# Substitutions in a nanobody modelled against a clostridial DUF6673 protein

The target was a DUF6673 domain-containing protein from Clostridia, possibly a single domain of it.

Target sequence: MMKDDLTIWHIHGLELPLDIEEADTVEKYEAALAQLEQDVPEDKSAGAAAYIRAYCKAFRTFYDTLFGEGTAEQIFSGIPDHARRYTAVYGEFLTFVAKQAAQSQAESMQLKKKYLPKGGRR

Starting nanobody (VHH): QVQLVESGGGMVQPGGSLRLSCAASGFDFSKYNFSWVRRAPGKGPEWVSTISSYGFTKNYADSVKGRFTISRDNAKNTLYLQMNSLKPEDTALYYCAALPNPSVLAHWGQGTQVTVSS

Computed backbone of the complex, before any changes:
Amino acid sequence: MMKDDLTIWHIHGLELPLDIEEADTVEKYEAALAQLEQDVPEDKSAGAAAYIRAYCKAFRTFYDTLFGEGTAEQIFSGIPDHARRYTAVYGEFLTFVAKQAAQSQAESMQLKKKYLPKGGRR
Amino acid sequence: QVQLVESGGGMVQPGGSLRLSCAASGFDFSKYNFSWVRRAPGKGPEWVSTISSYGFTKNYADSVKGRFTISRDNAKNTLYLQMNSLKPEDTALYYCAALPNPSVLAHWGQGTQVTVSS
């Protein structure tokens, strides 16, 4: 309640720091997203079970890249390879990122308004 | 290049409905996650809803849960927010955001105004 730190992701009892305004964090985040795109299967041609296992593994690698080895094991403790459950956790992660991005954008708009008059594209 | 254009705002009475749209161009829409964020006069930004590119996972702020529905049409490169049972507290400028990179310069639209009043 007293904690307004938008840079801490609260998930399954964990507190995972990620600050999107820090350059090293942005680089790591961009790399993790690129790897996730490569790793998530494009279709189910190899079969449904293989798809689900590869899908879940892609997200485990994503969180381990962002937060360190072993993080995904903690996030998904007691959860089987299950596409919908993994997707739900990603939805929570995206919500966390969106809240930070909204705050960062609002601050950027205030700076732009202060230093760039109306029609500031000149 | 990258453009996000919100539309569908307007004035409505409490209890009314609006559907917001966010038309996107200049990038591969299907690969992006999207959010709606709103900003009321004199207040900071408030996250409203997020939809993922994977599995259509949808998340909502408690203040709108059960009343708002986020959706996407990848064929039309368009994001939607269906807003039902609108309240005066929903009055705000509504932005869509594309979230591959959440840096300070993340892609945002100009916003569409929603005004809920008697």

The site was largely helical, combining nonpolar and aromatic target residues, including Tyr29, Tyr90, Leu94 and several alanines, with the acidic Glu30 and Glu37. All structures and binding effects described here were computed rather than measured. Numbering is sequential along each chain, not an antibody scheme, and residues belong to the binder unless assigned to the target.

## 1. N33Y + N59P

Under N33Y + N59P, the interface was predicted to become far weaker. Asn33 in CDR1 had hydrogen-bonded to target Tyr90 and touched target Leu94, while Asn59 in CDR2 lay against target Gly91. The variant could not be placed reliably, leaving the cause unresolved. The starting design remained the current lead.

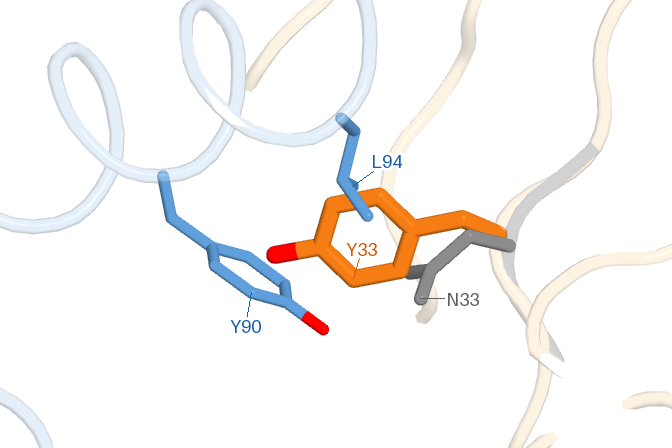
N33Y is overlaid on the earlier pose, with the old side chain gray, the new one orange and target Tyr90 and Leu94 blue. These views use one predicted model apiece and draw its polar contacts as dashes; some don't hold up in repeat predictions, and the text doesn't count them.

## 2. S52I

Grafting S52I onto the current lead loosened its predicted grip. This CDR2 position exchanged contact with target Tyr90 for target Thr87 and Leu94, and Tyr54 lost target Leu36. The branched side chain may have displaced its aromatic neighbour.

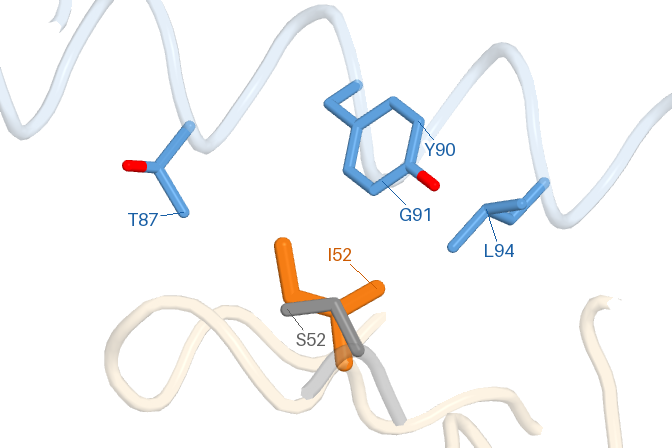
S52I is shown with target Thr87, Tyr90 and Leu94.

## 3. T50N

The T50N variant performed worse than the current lead in the predictions. Asn50 in CDR2 kept contact with target Leu94 and added a hydrogen bond to target Thr95. However, the binder shifted and Tyr54 lost target Leu36, Phe59 and Tyr90, which probably outweighed the new bond.

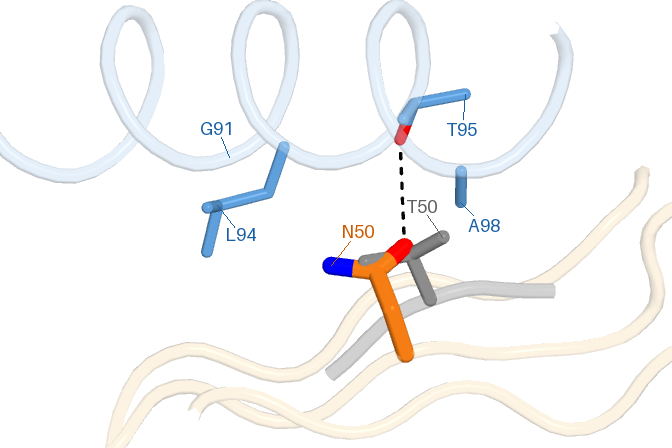
T50N is shown with target Leu94 and Thr95.

## 4. P102R + A106F

P102R + A106F greatly improved predicted binding, and both CDR3 substitutions were carried forward. Pro102 had rested on target Ile20 and Tyr29; Arg102 instead met target Ala34 and formed a salt bridge with target Glu37. Phe106 covered target Val97, Ala98 and Ala101, a nonpolar patch suited to its ring, where alanine had made no lasting contact.

The binder repositioned, bringing Val104 against target Val26, Tyr29 and Glu30 at the cost of contacts from Asn33, Thr50 and Ser52. Neither substitution could be credited alone.

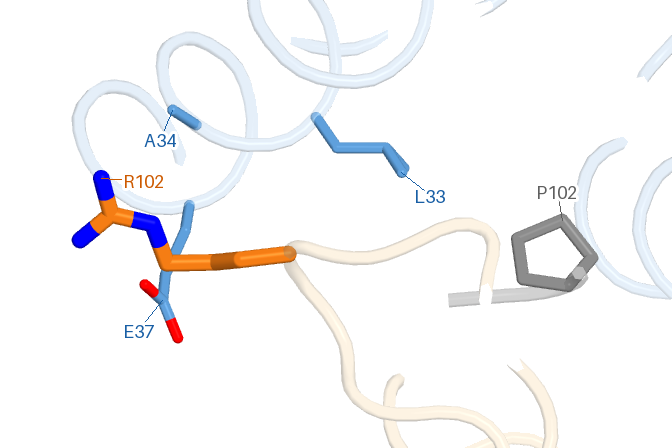
P102R is shown with target Ala34 and Glu37, the old binder overlaid on the new pose.

## 5. N101R

Under N101R, the modelled interface became stronger, giving a new lead. Asn101 in CDR3 had only grazed target Leu33 and Glu37. The longer, positively charged arginine lay against that glutamate and formed a salt bridge, a plausible source of the gain.

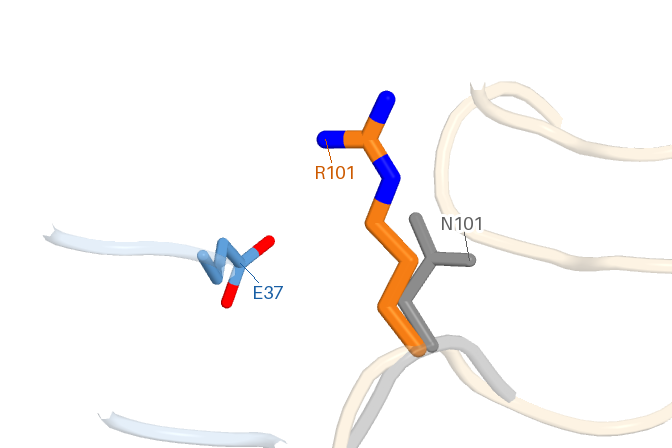
N101R is shown with target Glu37.

## 6. N33H + Y54D

Adding N33H + Y54D to the current lead greatly loosened its predicted grip. His33 preserved contact with target Leu94, but Asp54 abandoned the tyrosine's contacts with target Leu36, Val40, Phe59 and Tyr90. A short, charged side chain probably suited this hydrophobic cluster poorly. The binder also shifted, gaining contacts elsewhere but breaking the salt bridge from Lys31 to target Glu37.

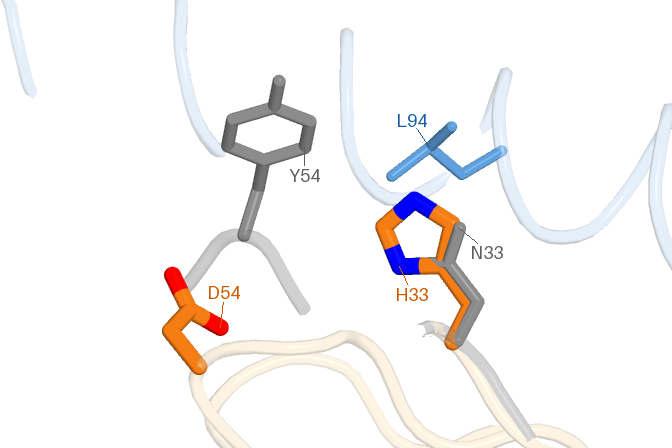
N33H + Y54D is shown with target Leu94, the old binder overlaid on the new pose.

## 7. S52Q

The S52Q variant was predicted to perform on par with the current lead and was not kept. Ser52 by now only brushed target Tyr90 and Leu94. Glutamine reached target Thr87 and hydrogen-bonded to its backbone, perhaps merely repaying the cost of desolvating the amide.

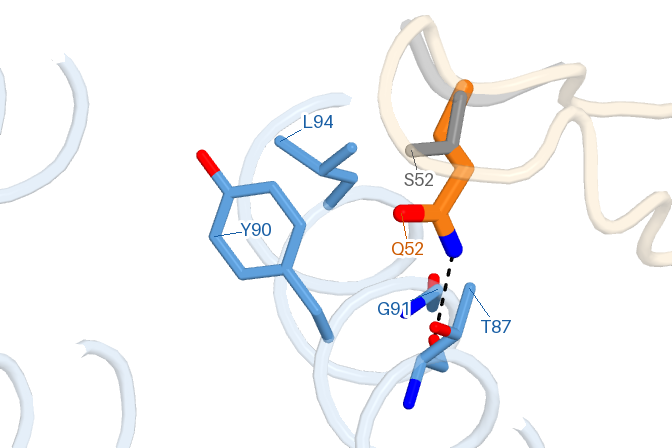
S52Q is shown with target Thr87, Tyr90 and Leu94.

## 8. S35Y + L99D

S35Y + L99D weakened predicted binding. Tyr35 in CDR1 settled against target Leu94 and Ala98, where serine had made little contact. Position 99 in CDR3 went from grazing target Leu94 to grazing target Tyr29 and Leu33. Arg102 lost its salt bridge and Val104 its packing against target Glu30, suggesting a disturbed loop.

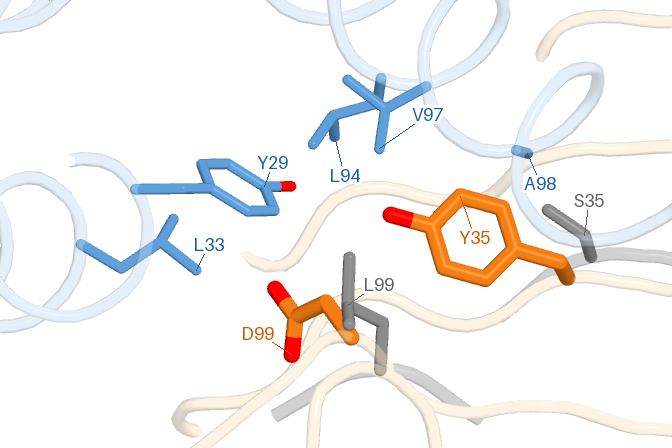
S35Y + L99D is shown with target Tyr29, Leu33, Leu94 and Ala98.

## 9. S35R + L99D

Under S35R + L99D, the computed interface became far weaker. The original residues had lightly touched target Ala98 and Leu94, respectively. Charges beside this nonpolar surface may have been unfavorable, but no reliable binding geometry emerged to support that explanation.

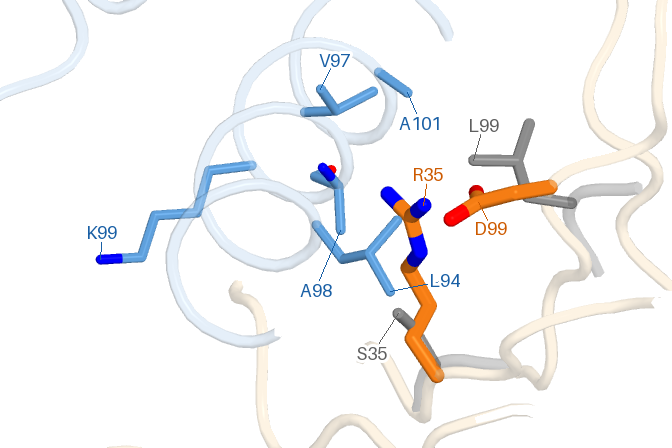
S35R + L99D is overlaid on the earlier pose near target Leu94, Val97 and Ala98.

## 10. R101K + F106M

Grafting R101K + F106M onto the current lead loosened its modelled grip. Lys101 kept the salt bridge to target Glu37 without arginine's packing, and Arg102 lost its own bridge. Met106 retained target Ala101 but left target Val97 and Ala98. New backbone hydrogen bonds to target Gln105 apparently did not compensate.

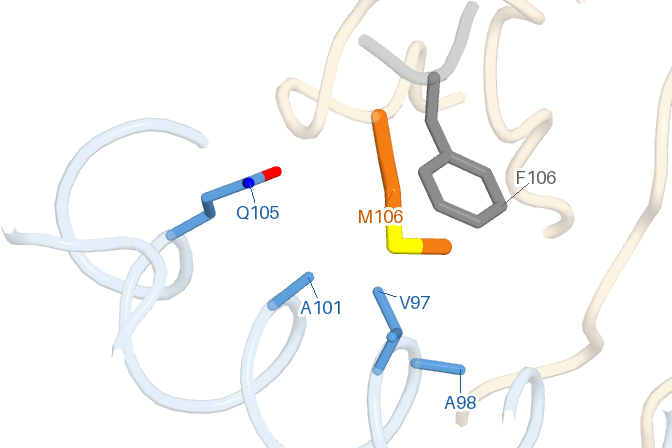
F106M is shown with target Val97, Ala98, Ala101 and Gln105.

## 11. Y54D + R102T

The Y54D + R102T variant performed far worse than the current lead in the predictions. Asp54 again made no stable contact with the hydrophobic cluster, while Thr102 only skimmed the target and lacked arginine's salt bridge. This step alone could not separate the two losses.

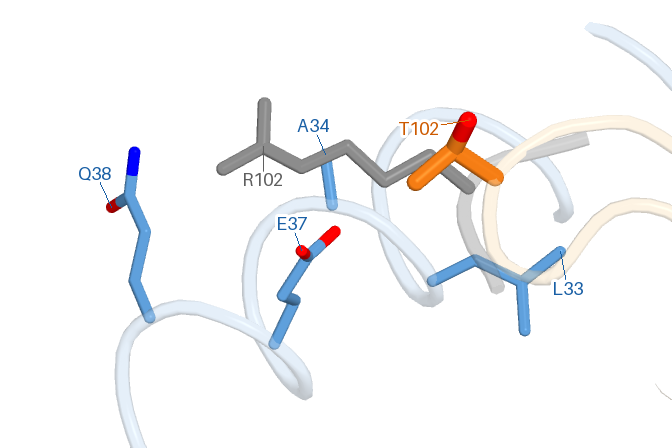
R102T is shown with target Leu33, Ala34 and Glu37.

## 12. Y54D + V104L

Y54D + V104L greatly weakened predicted binding. Asp54 disengaged and the binder shifted. Val104 in CDR3 had contacted target Val26, Tyr29 and Glu30, with a backbone hydrogen bond to the last; leucine only grazed that glutamate. Both CDR3 arginines also lost packing, suggesting a broad disruption.

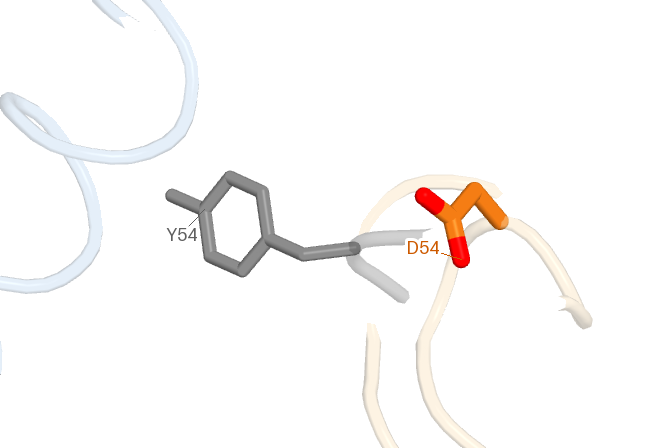
Y54D is shown with the old binder overlaid on the new pose and no target residue close enough to draw.

## 13. R101D + R102Y

Under R101D + R102Y, the interface was predicted to become far weaker. Both positions lost their salt bridges to target Glu37 and kept only glancing contacts, while Val104 and Phe106 lost some packing. Repulsion between Asp101 and the target's glutamates may have contributed.

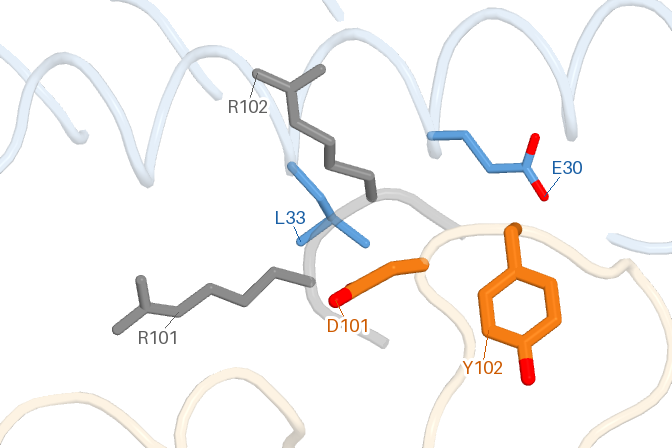
R101D + R102Y is shown with target Glu30 and Leu33, the old binder overlaid on the new pose.

## 14. R102T

Introducing R102T alone left the predicted grip about unchanged, and arginine was retained. Thr102 still touched target Glu37, but the salt bridges from both 101 and 102 disappeared. Those bridges therefore seemed dispensable here, and Y54D became the likely main cause of the loss in step 11.

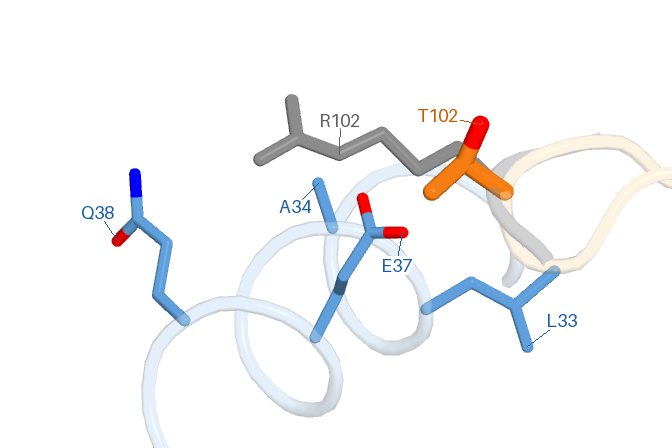
R102T is shown with target Ala34, Glu37 and Gln38.

## 15. T57I + L99I

The T57I + L99I variant was computed to perform far worse than the current lead. Ile57 in CDR2 firmed up threonine's marginal contacts with target Thr87 and Ala88, while position 99 remained peripheral. Lys31 lost its salt bridge to target Glu37, but the contacts did not clearly explain so large a decline.

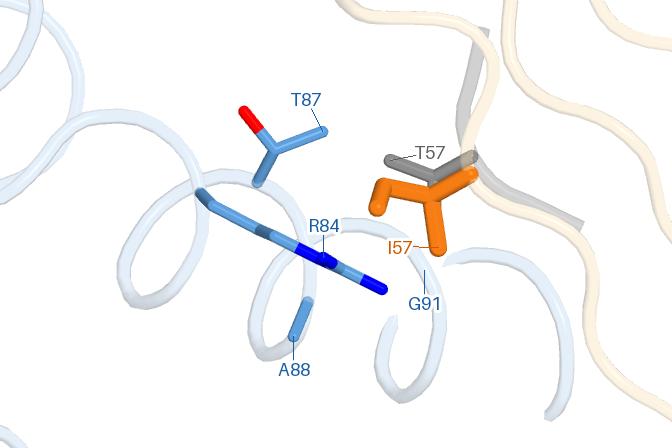
T57I is shown with target Thr87, Ala88 and Gly91.

## 16. N33Q + F106Y

N33Q + F106Y sharply weakened predicted binding. Gln33 left target Leu94, and Tyr106 kept only target Ala101, possibly because its hydroxyl suited the nonpolar patch poorly. The binder shifted, costing Lys31 its salt bridge and Tyr54 its contacts with target Leu36 and Tyr90. Either substitution could have been responsible.

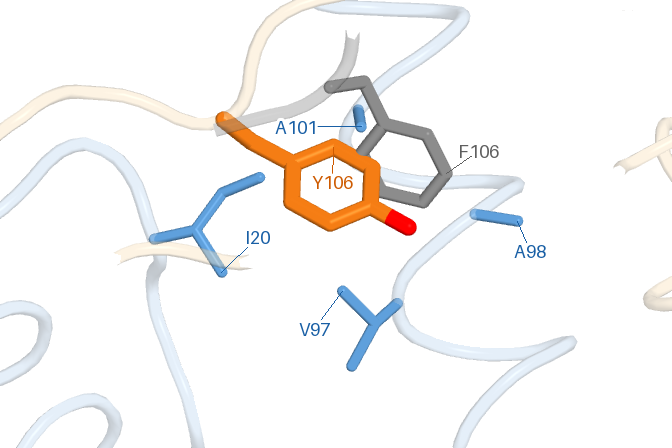
F106Y is shown with target Val97, Ala98 and Ala101.

## 17. N33H + V104L

Under N33H + V104L, the modelled interface became stronger, and both substitutions were kept. His33 stayed against target Leu94. The larger Leu104 reached target Ile20 while retaining target Val26, Tyr29 and the backbone hydrogen bond to target Glu30, to which Ser103 now also bonded. Their contributions were not separated, but each had previously fared badly alongside Y54D, further implicating that substitution.

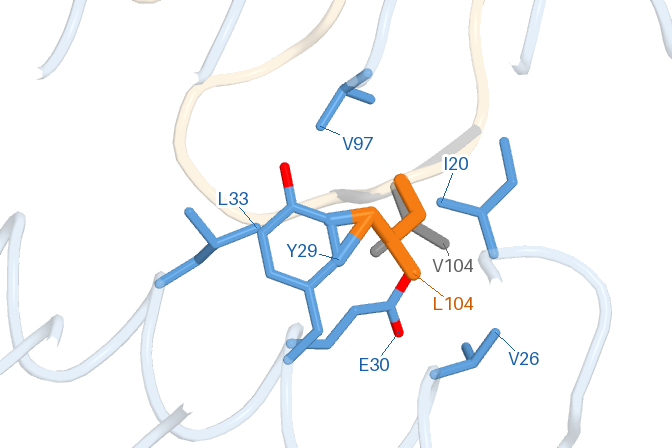
V104L is shown with target Ile20, Val26, Tyr29 and Glu30.

## 18. H33S + F106S

Grafting H33S + F106S onto the current lead greatly loosened its predicted grip. Ser33 still touched target Leu94, but Ser106, presumably too small and polar, lost the entire patch that phenylalanine had covered. Both CDR3 arginines also lost packing.

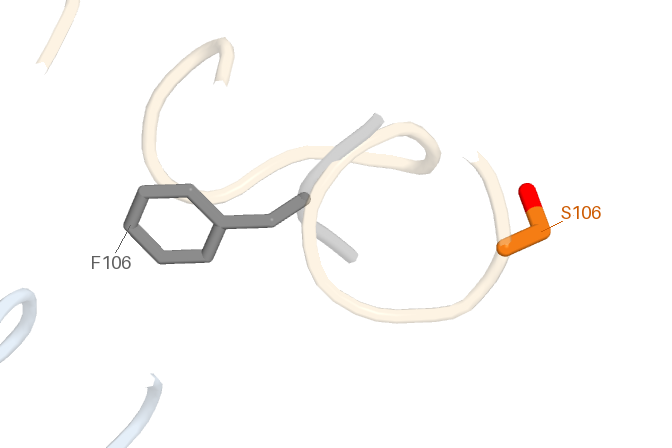
F106S is shown with the old binder overlaid on the new pose and no target residue within drawing range.

## 19. L104T

The L104T variant was predicted to perform on par with the current lead and was not adopted. Thr104 gave up target Ile20 and Val26 but lay against target Tyr29 and Glu30, hydrogen-bonding to the latter. This polar fit may have offset the losses, which included the Arg101 salt bridge and the Ser103 hydrogen bond.

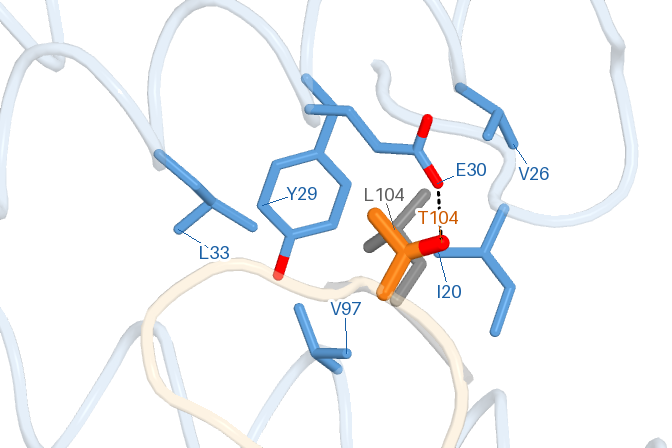
L104T is shown with target Ile20, Val26, Tyr29 and Glu30.

## Final design and target preferences

The best design came from step 17 and carried N33H + N101R + P102R + V104L + A106F. Its predicted binding was far better than that of the starting nanobody, and its interface was modelled with confidence.

Final sequence: QVQLVESGGGMVQPGGSLRLSCAASGFDFSKYHFSWVRRAPGKGPEWVSTISSYGFTKNYADSVKGRFTISRDNAKNTLYLQMNSLKPEDTALYYCAALPRRSLLFHWGQGTQVTVSS

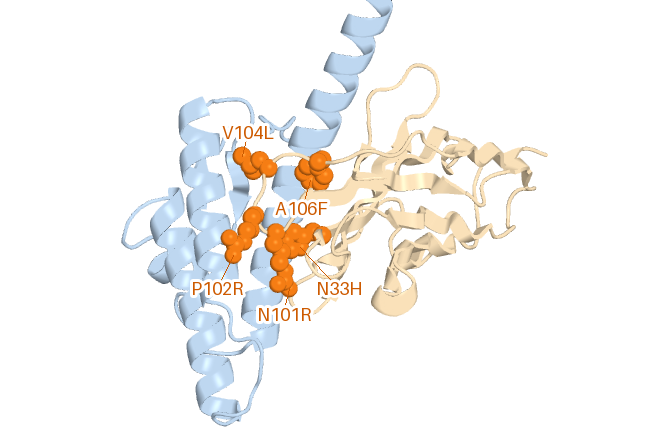
The final complex is shown with the target pale blue, the binder pale orange and the substituted side chains as orange spheres.

The predictions favored two aromatic anchors: Tyr54 against target Leu36, Val40, Phe59 and Tyr90, and Phe106 against target Val97, Ala98 and Ala101. Every variant replacing either fared worse, although each carried a second substitution. Framework residues Val37, Arg39, Pro45, Trp47 and Trp108, never varied, lined the target helix from Thr95 to Ala106.

Near target Glu37, the predictions favored positive charge, particularly Arg101, whereas position 102 also accepted threonine. Lys31 was never substituted, but loss of its salt bridge accompanied large declines. Position 104 accepted leucine or threonine beside target Tyr29 and Glu30, with His33 resting on target Leu94.

The predictions disfavored variants with aspartate at 54, 99 or 101, and CDR2 substitutions that gained a local contact while pulling Tyr54 away from its hydrophobic partners.